A minibinder for a TusE/DsrC/DsvC family sulfur relay protein

The target is a TusE/DsrC/DsvC family sulfur relay protein from Desulfobulbaceae: MATIEHNGKSYNVDEDGFLTKGMEEWDQGWVEYVKSVEGISELTDEHNKVINTLQDYYKKNGIAPMVRILSKTTGFPLKRIYELFPSGPGKGACKMAGLPKPTGCV

The starting binder has 89 residues: GLTERETKIVLEGLNVLMLKGYEKEARRLVAIVIDDNASSREMEEAMERIDRLVDKKEEKYGPLSPEEDRQIERFIAVAFAFRRRVENQ

Backbone model:
């Protein structure tokens, strides 16, 4: 369990860098922090669509969608999701969305 | 190449992809995905066809079990991780 600092705000993270309080702690500052750590040059409308889709799906279902479901829901091919989030939907996109680390660790 | 863990994940994924009448296709597509020499386009097309095989299996037999879903999820993750390593070397 650790604390990270970004742009004057502290975030509580687990050993894998996920927000310990999840979406309760989530804000734009967290999104910008994860963007910088993941080396994403620019957050586009496509990135935001993935994030919003993950958050909405989680609010409805209590779990993150598997990548095939995320692909079908966003309309983005699997390759595109991995291009947008090089660390993948779990370590990259779910982390940025403020969701817990996915079971099965993708 | 693939680690021993990654090889196990790939083989488990291939087992999920087995659909009567498509066994040779499943093996061919997985072979492309893990081929050091496949181009990015060849890998992308193979992954798209793999996704369609999963769809076809679900159409015929109903939704994958939770374990099968996890096995396919892990396979996809390994495939793209492997591709990134190949393209960065």
């Amino acid at each position: 369990m650790a604390t990270i600092e970004h742009n004057g705000k502290s975030y509580n993270v687990d050993e894998d860098g996920f927000l310990t309080k999840g979406m309760e702690e989530w804000d734009q500052g967290w999104v910008e922090y994860v963007k910088s750590v993941e080396g994403i040059s620019e957050l586009t409308d496509e990135h935001n669509k993935v994030i919003n889709t993950l958050q909405d799906y989680y609010k409805k279902n209590g779990i993150a969608p598997m990548v095939r479901i995320l692909s079908k829901t966003t309309g983005f091919p699997l390759k595109r999701i991995y291009e947008l989030f090089p660390s993948g939907p779990g370590k990259g996109a779910c982390k940025m969305a403020g969701l817990p680390k996915p079971t099965g660790c993708v | 190449g693939l680690t021993e863990r990654e090889t196990k994940i790939v083989l488990e994924g291939l087992n999920v992809l087995m659909l009567k009448g498509y066994e040779k296709e499943a093996r061919r597509l997985v072979a492309i995905v893990i081929d050091d020499n496949a181009s990015s386009r060849e890998m992308e097309e193979a992954m798209e066809r793999i996704d369609r095989l999963v769809d076809k299996k679900e159409e015929k037999y109903g939704p994958l079990s939770p374990e099968e879903d996890r096995q396919i999820e892990r396979f996809i993750a390994v495939a793209f991780a492997f591709r990134r390593r190949v393209e960065n070397q």

The target site combines nonpolar side chains (Met66, Val67, Pro77, Leu78, Pro86 and Val106) and aromatic Tyr82 with positively charged Arg68, Lys72 and Lys79. The binder meets it with two helices, helix 3 supplying mainly acidic groups and helix 4 most of the packing.

All structures and binding effects described here are computed, not measured. Each trial makes one substitution in the parent, meaning the best design so far, and is judged against it.

The first variant, with leucine in place of binder Phe80, shows a large loss of predicted affinity. In the parent, this helix 4 ring lies against target Leu78, Lys79 and Tyr82. The variant cannot be placed reliably on the target, so its contacts are unknown, but a smaller, branched side chain may cover that surface poorly.

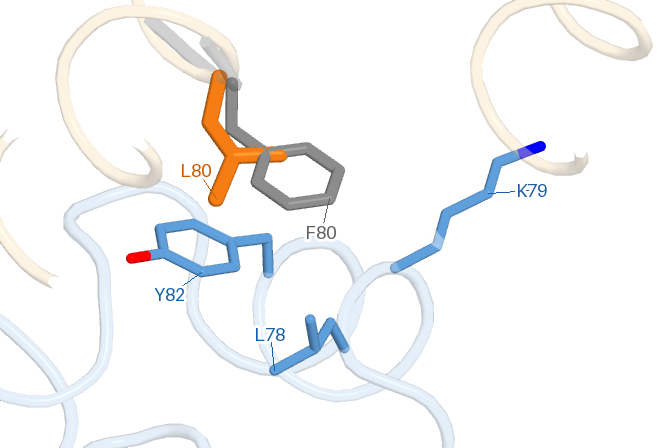
Leucine (orange) in place of binder Phe80 (gray), overlaid on the parent's pose, with target Leu78, Lys79 and Tyr82 (blue). Here and below, any dashes link polar atoms that lie close in one sampled model; the text follows the consensus of the predictions, so the two can differ.

If the binder takes lysine in place of Arg70 on helix 4, the complex is predicted to form less readily. Both residues are positive and only graze target Met66, so the contacts do not explain the loss.

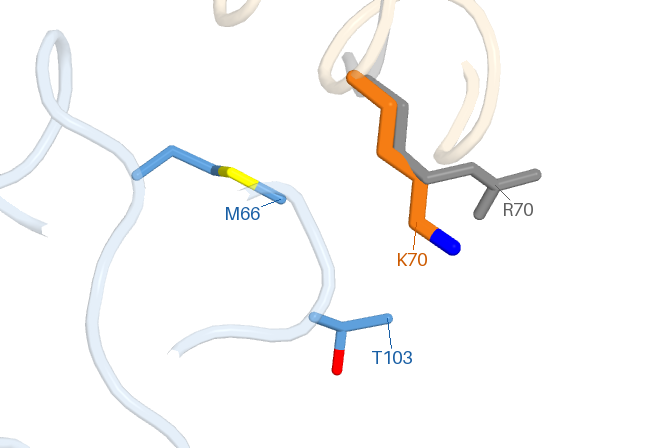
Lysine in place of binder Arg70, with target Met66 and Thr103.

Predicted binding with methionine in place of binder Phe80 is much weaker. Methionine reaches the same target residues, Leu78, Lys79 and Tyr82. Together with the leucine result, this suggests that hydrophobicity is not enough and that the patch prefers a broad, rigid aromatic face.

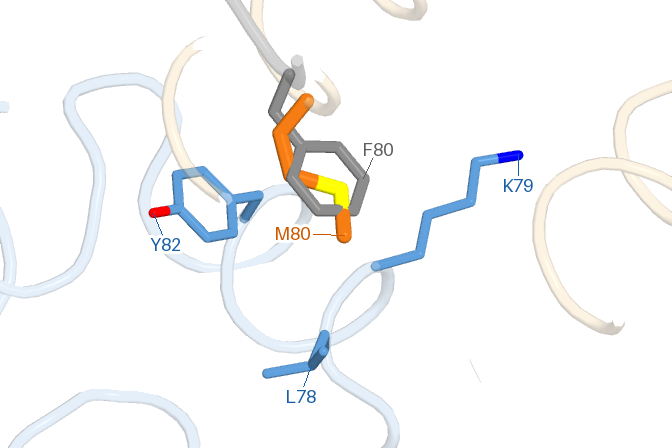
Methionine in place of binder Phe80, with target Leu78, Lys79 and Tyr82.

Leucine in place of binder Ile76 lowers predicted affinity. From helix 4, isoleucine touches target Val67, Arg68, Leu78 and Tyr82, whereas leucine keeps only Arg68 and Leu78. Since the two are isomers, the fit probably depends on where the side chain branches.

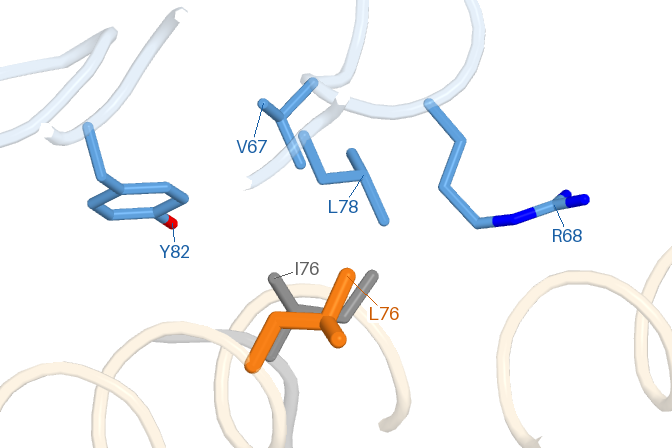
Leucine in place of binder Ile76, with target Val67, Arg68, Leu78 and Tyr82.

If the binder carries tyrosine in place of Ile76, the complex is expected to form less readily. Contact with target Val67 and Tyr82 is again lost, as is the salt bridge from binder Asp51 to target Lys72. A larger ring seems no more able than leucine to reproduce the fit of isoleucine.

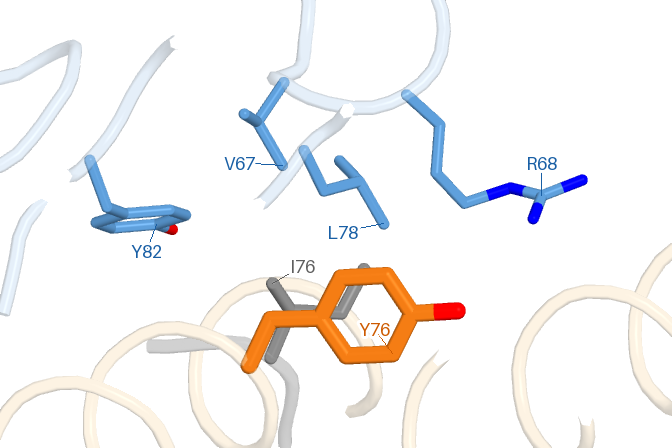
Tyrosine in place of binder Ile76, with target Val67, Arg68, Leu78 and Tyr82.

Modelled binding with leucine in place of binder Met47, on helix 3, is weaker. Methionine just reaches target Leu78, while leucine makes no lasting contact. Its shorter reach may matter, though so faint a contact is an uncertain explanation.

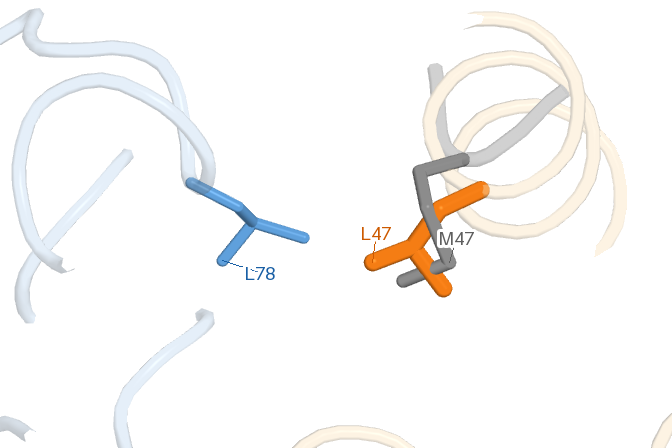
Leucine in place of binder Met47, with target Leu78.

The variant with isoleucine in place of binder Asp69 loses predicted affinity. Either side chain rests against target Met66 from helix 4. Giving that methionine a nonpolar partner might seem favorable, and the contacts leave the loss unexplained.

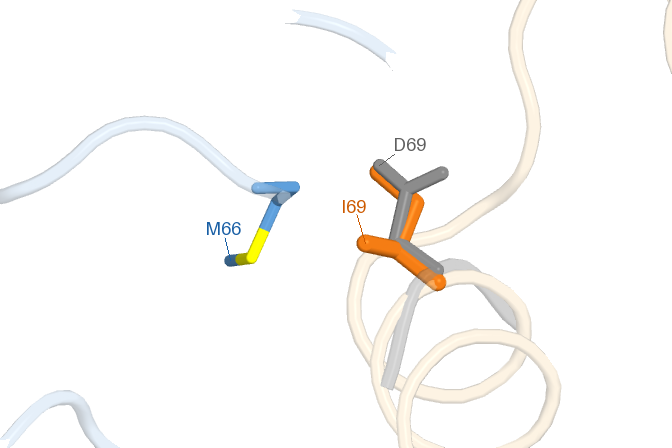
Isoleucine in place of binder Asp69, with target Met66.

With methionine in place of binder Glu44 on helix 3, the complex is predicted to form about as readily. Packing against target Lys79 persists, but the salt bridge to it goes. Binder Asp51 also loses its bridge to target Lys72, and binder Arg52 brings a like charge near that lysine. Neither bridge appears essential here. The starting design remains the parent.

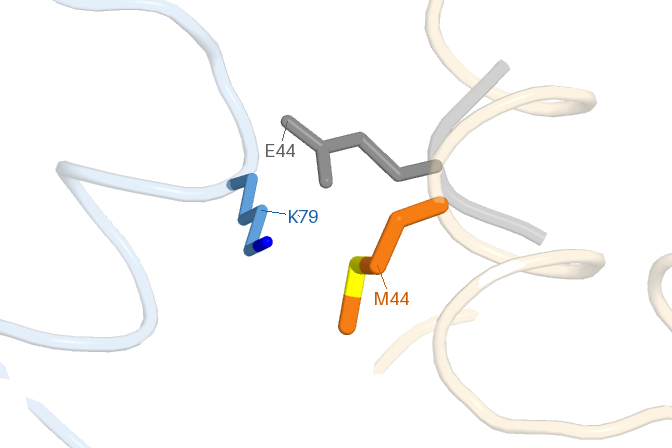
Methionine in place of binder Glu44, with target Lys79.

Computed binding with glycine in place of binder Ala77 is stronger. Alanine on helix 4 touches target Val106, whereas glycine gives up that contact and brushes target Tyr82. Glycine usually costs a helix some stability, but removing the methyl group may let this one settle better against the target. The variant becomes the parent.

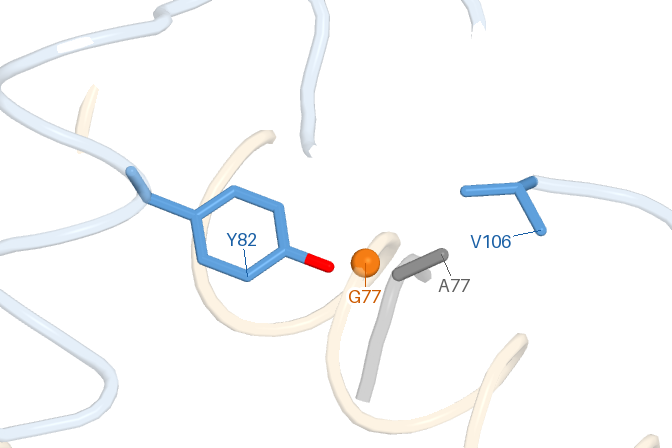
Glycine in place of binder Ala77, with target Tyr82 and Val106.

Glutamate in place of binder Arg74 leaves predicted affinity about level. The helix 4 arginine has no consistent target partner, while glutamate lies against target Val106. The added contact brings no evident benefit, and the substitution is not kept.

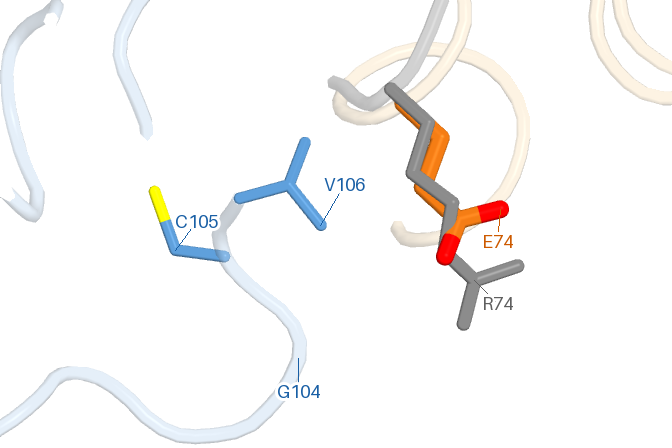
Glutamate in place of binder Arg74, with target Gly104, Cys105 and Val106.

If the binder takes asparagine in place of Asp69, the complex is expected to form about as readily, so the parent stands. Aspartate only skims target Met66 in this parent, and asparagine meets it more fully. Set beside the earlier isoleucine result, this suggests that a small polar group matters more than its charge.

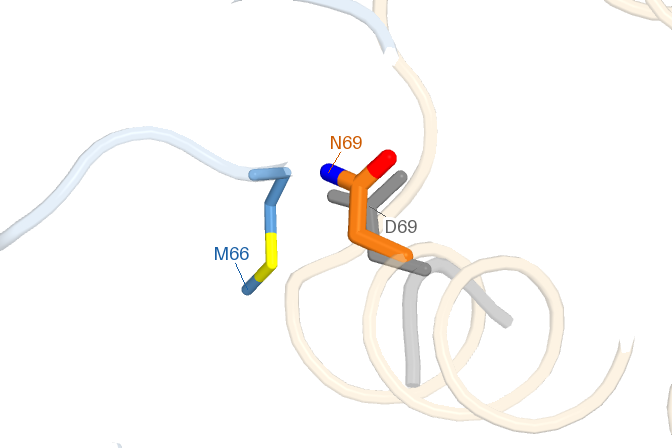
Asparagine in place of binder Asp69, with target Met66.

Predicted binding with glycine in place of binder Glu44 is stronger. The salt bridge and most of the contact with target Lys79 disappear, but other helix 3 residues engage. Binder Met47 now presses on target Leu78, while binder Glu48 meets target Pro77 and hydrogen bonds to the Leu78 backbone. Methionine at position 44 also removed the charge, without a gain, so the likelier cause is that less bulk lets the helix draw closer. The new parent carries both Gly44 and Gly77.

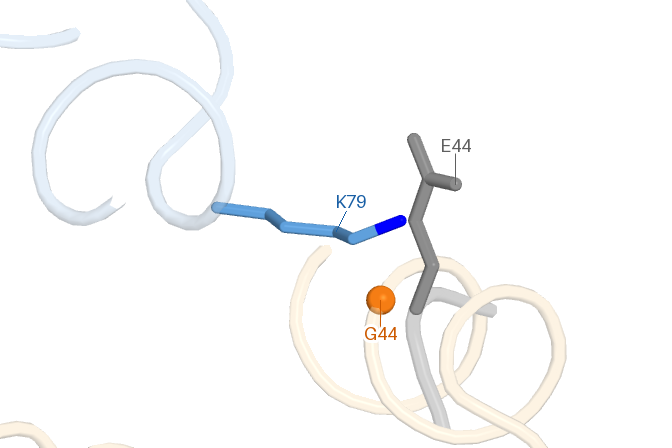
Glycine in place of binder Glu44, with target Lys79.

Glycine in place of binder Asp55 brings a large drop in predicted affinity. This helix 3 aspartate forms salt bridges with both Arg68 and Lys72 of the target, and without it no dependable bound arrangement emerges. Losing the double charge pairing is a plausible cause, perhaps compounded by a looser helix.

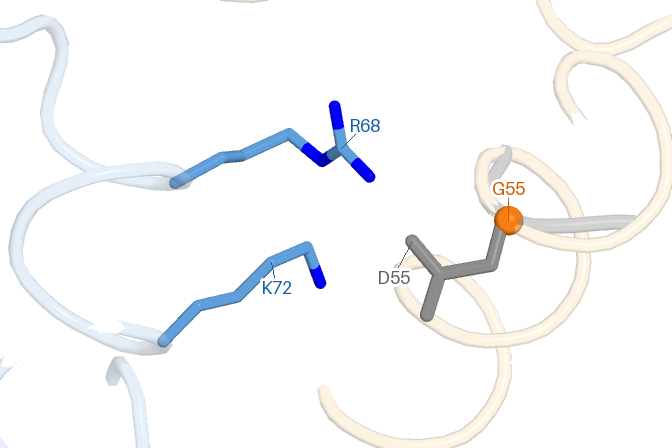
Glycine in place of binder Asp55, overlaid on the parent's pose, with target Arg68 and Lys72.

Given leucine in place of Val54 on helix 3, the binder is predicted to form its complex about as readily. Both side chains lean on target Arg68, and the extra carbon seems to be tolerated without adding anything.

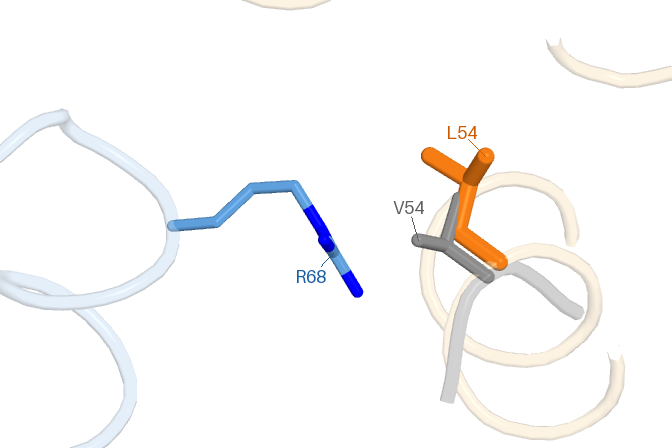
Leucine in place of binder Val54, with target Arg68.

Modelled binding with tyrosine in place of binder Lys57 is about the same. Neither residue holds a contact with the target, which probably explains why this helix 3 position accepts such different chemistry.

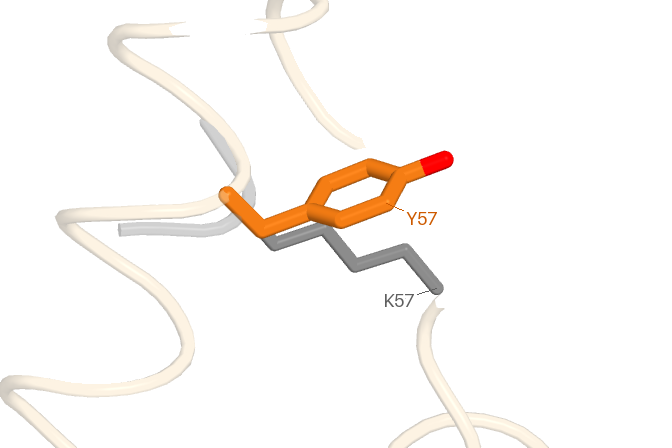
Tyrosine in place of binder Lys57, with no target residue near enough to show.

The variant with histidine in place of binder Arg84 roughly matches the parent in predicted affinity. From helix 4, arginine lies against target Pro86 and hydrogen bonds to its backbone. Histidine keeps neither interaction, suggesting that they contribute little.

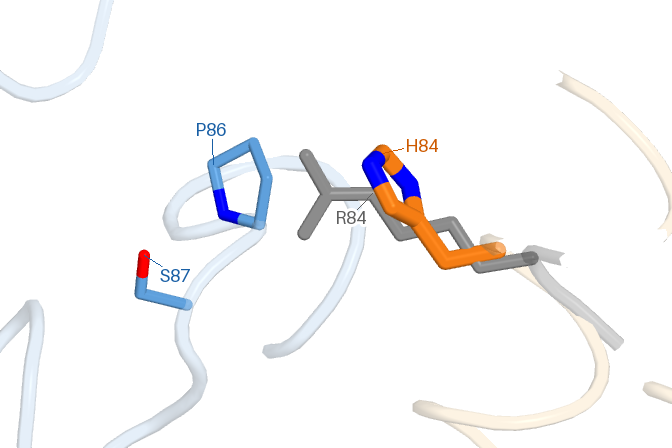
Histidine in place of binder Arg84, with target Pro86 and Ser87.

If the binder receives isoleucine in place of Glu48, the complex is expected to form less readily. Isoleucine loses both the contact with target Pro77 and the hydrogen bond to the target Leu78 backbone, which a hydrocarbon side chain cannot make. Binder Met47 and Asp51 also stop packing against Leu78, although binder Ile76 gains that contact. The glutamate may help hold this stretch of helix 3 against the target.

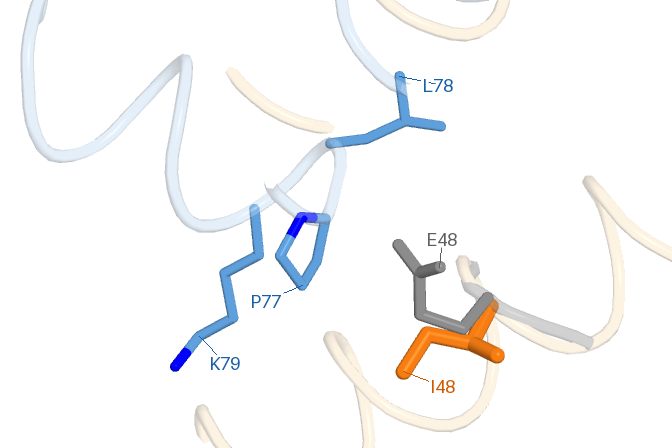
Isoleucine in place of binder Glu48, with target Pro77, Leu78 and Lys79.

Computed binding with glutamate in place of binder Asp51, on helix 3, is weaker. The longer acid still touches target Leu78 but trades salt bridges with target Arg68 and Lys72 for a hydrogen bond to target Ser71. Binder Glu48 loses its hydrogen bond to the target backbone as well. New contacts do not make up the difference: binder Asp69 pairs with target Arg68, binder Ile72 packs against the same arginine, and binder Ile76 meets target Leu78. Side chain length appears to matter even when charge is preserved.

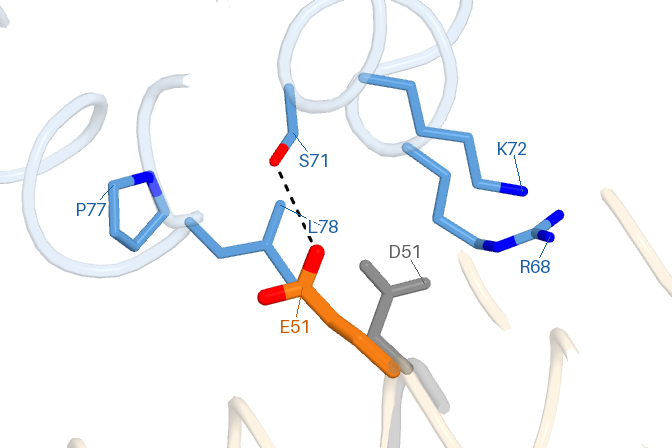
Glutamate in place of binder Asp51, with target Arg68, Ser71, Lys72, Pro77 and Leu78.

The best design overall has glycine in place of both Glu44 and Ala77. Its interface is modelled with confidence, and its predicted binding is far stronger than that of the starting binder.

Its sequence is: GLTERETKIVLEGLNVLMLKGYEKEARRLVAIVIDDNASSREMGEAMERIDRLVDKKEEKYGPLSPEEDRQIERFIGVAFAFRRRVENQ

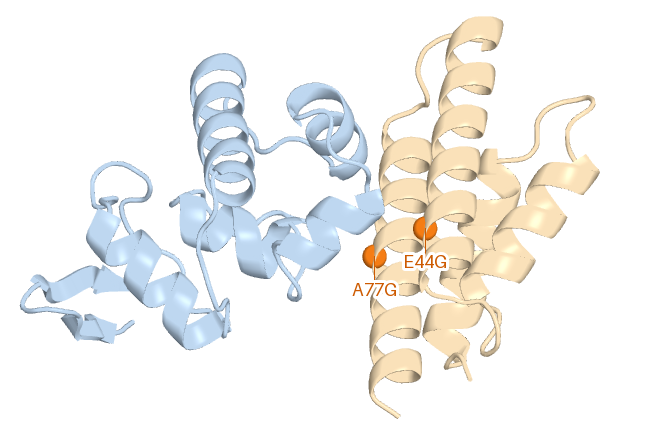
The final complex, with the target pale blue, the binder pale orange and the substituted positions, Gly44 and Gly77, as orange spheres.

The predictions favor a binder that answers this target's charges with one helix and its nonpolar surface with another. On helix 3, binder Asp51 and Asp55 each pair with target Arg68 and Lys72, and binder Glu58 adds a bridge to the arginine. Binder Glu48 supplies a hydrogen bond acceptor for the backbone of target Leu78, and binder Met47 a long nonpolar contact with the same residue. On helix 4, the preferred shapes are beta-branched isoleucine at position 76, against target Val67, Arg68 and Tyr82, and aromatic phenylalanine at 80, against target Leu78, Lys79 and Tyr82. Binder Glu73 hydrogen bonds to the backbone of target Val67, though, like Glu58, it is untested.

At binder positions 44 and 77, the predictions favor glycine, apparently because it leaves room for neighboring residues to fit. They disfavor replacing the ring at 80 with leucine or methionine, removing the acid at 55, lengthening the acid at 51, reshaping the side chain at 47 or 76, and placing isoleucine at 48 or 69 or lysine at 70. Binder positions 54, 57, 74 and 84 each tolerate the one alternative tried.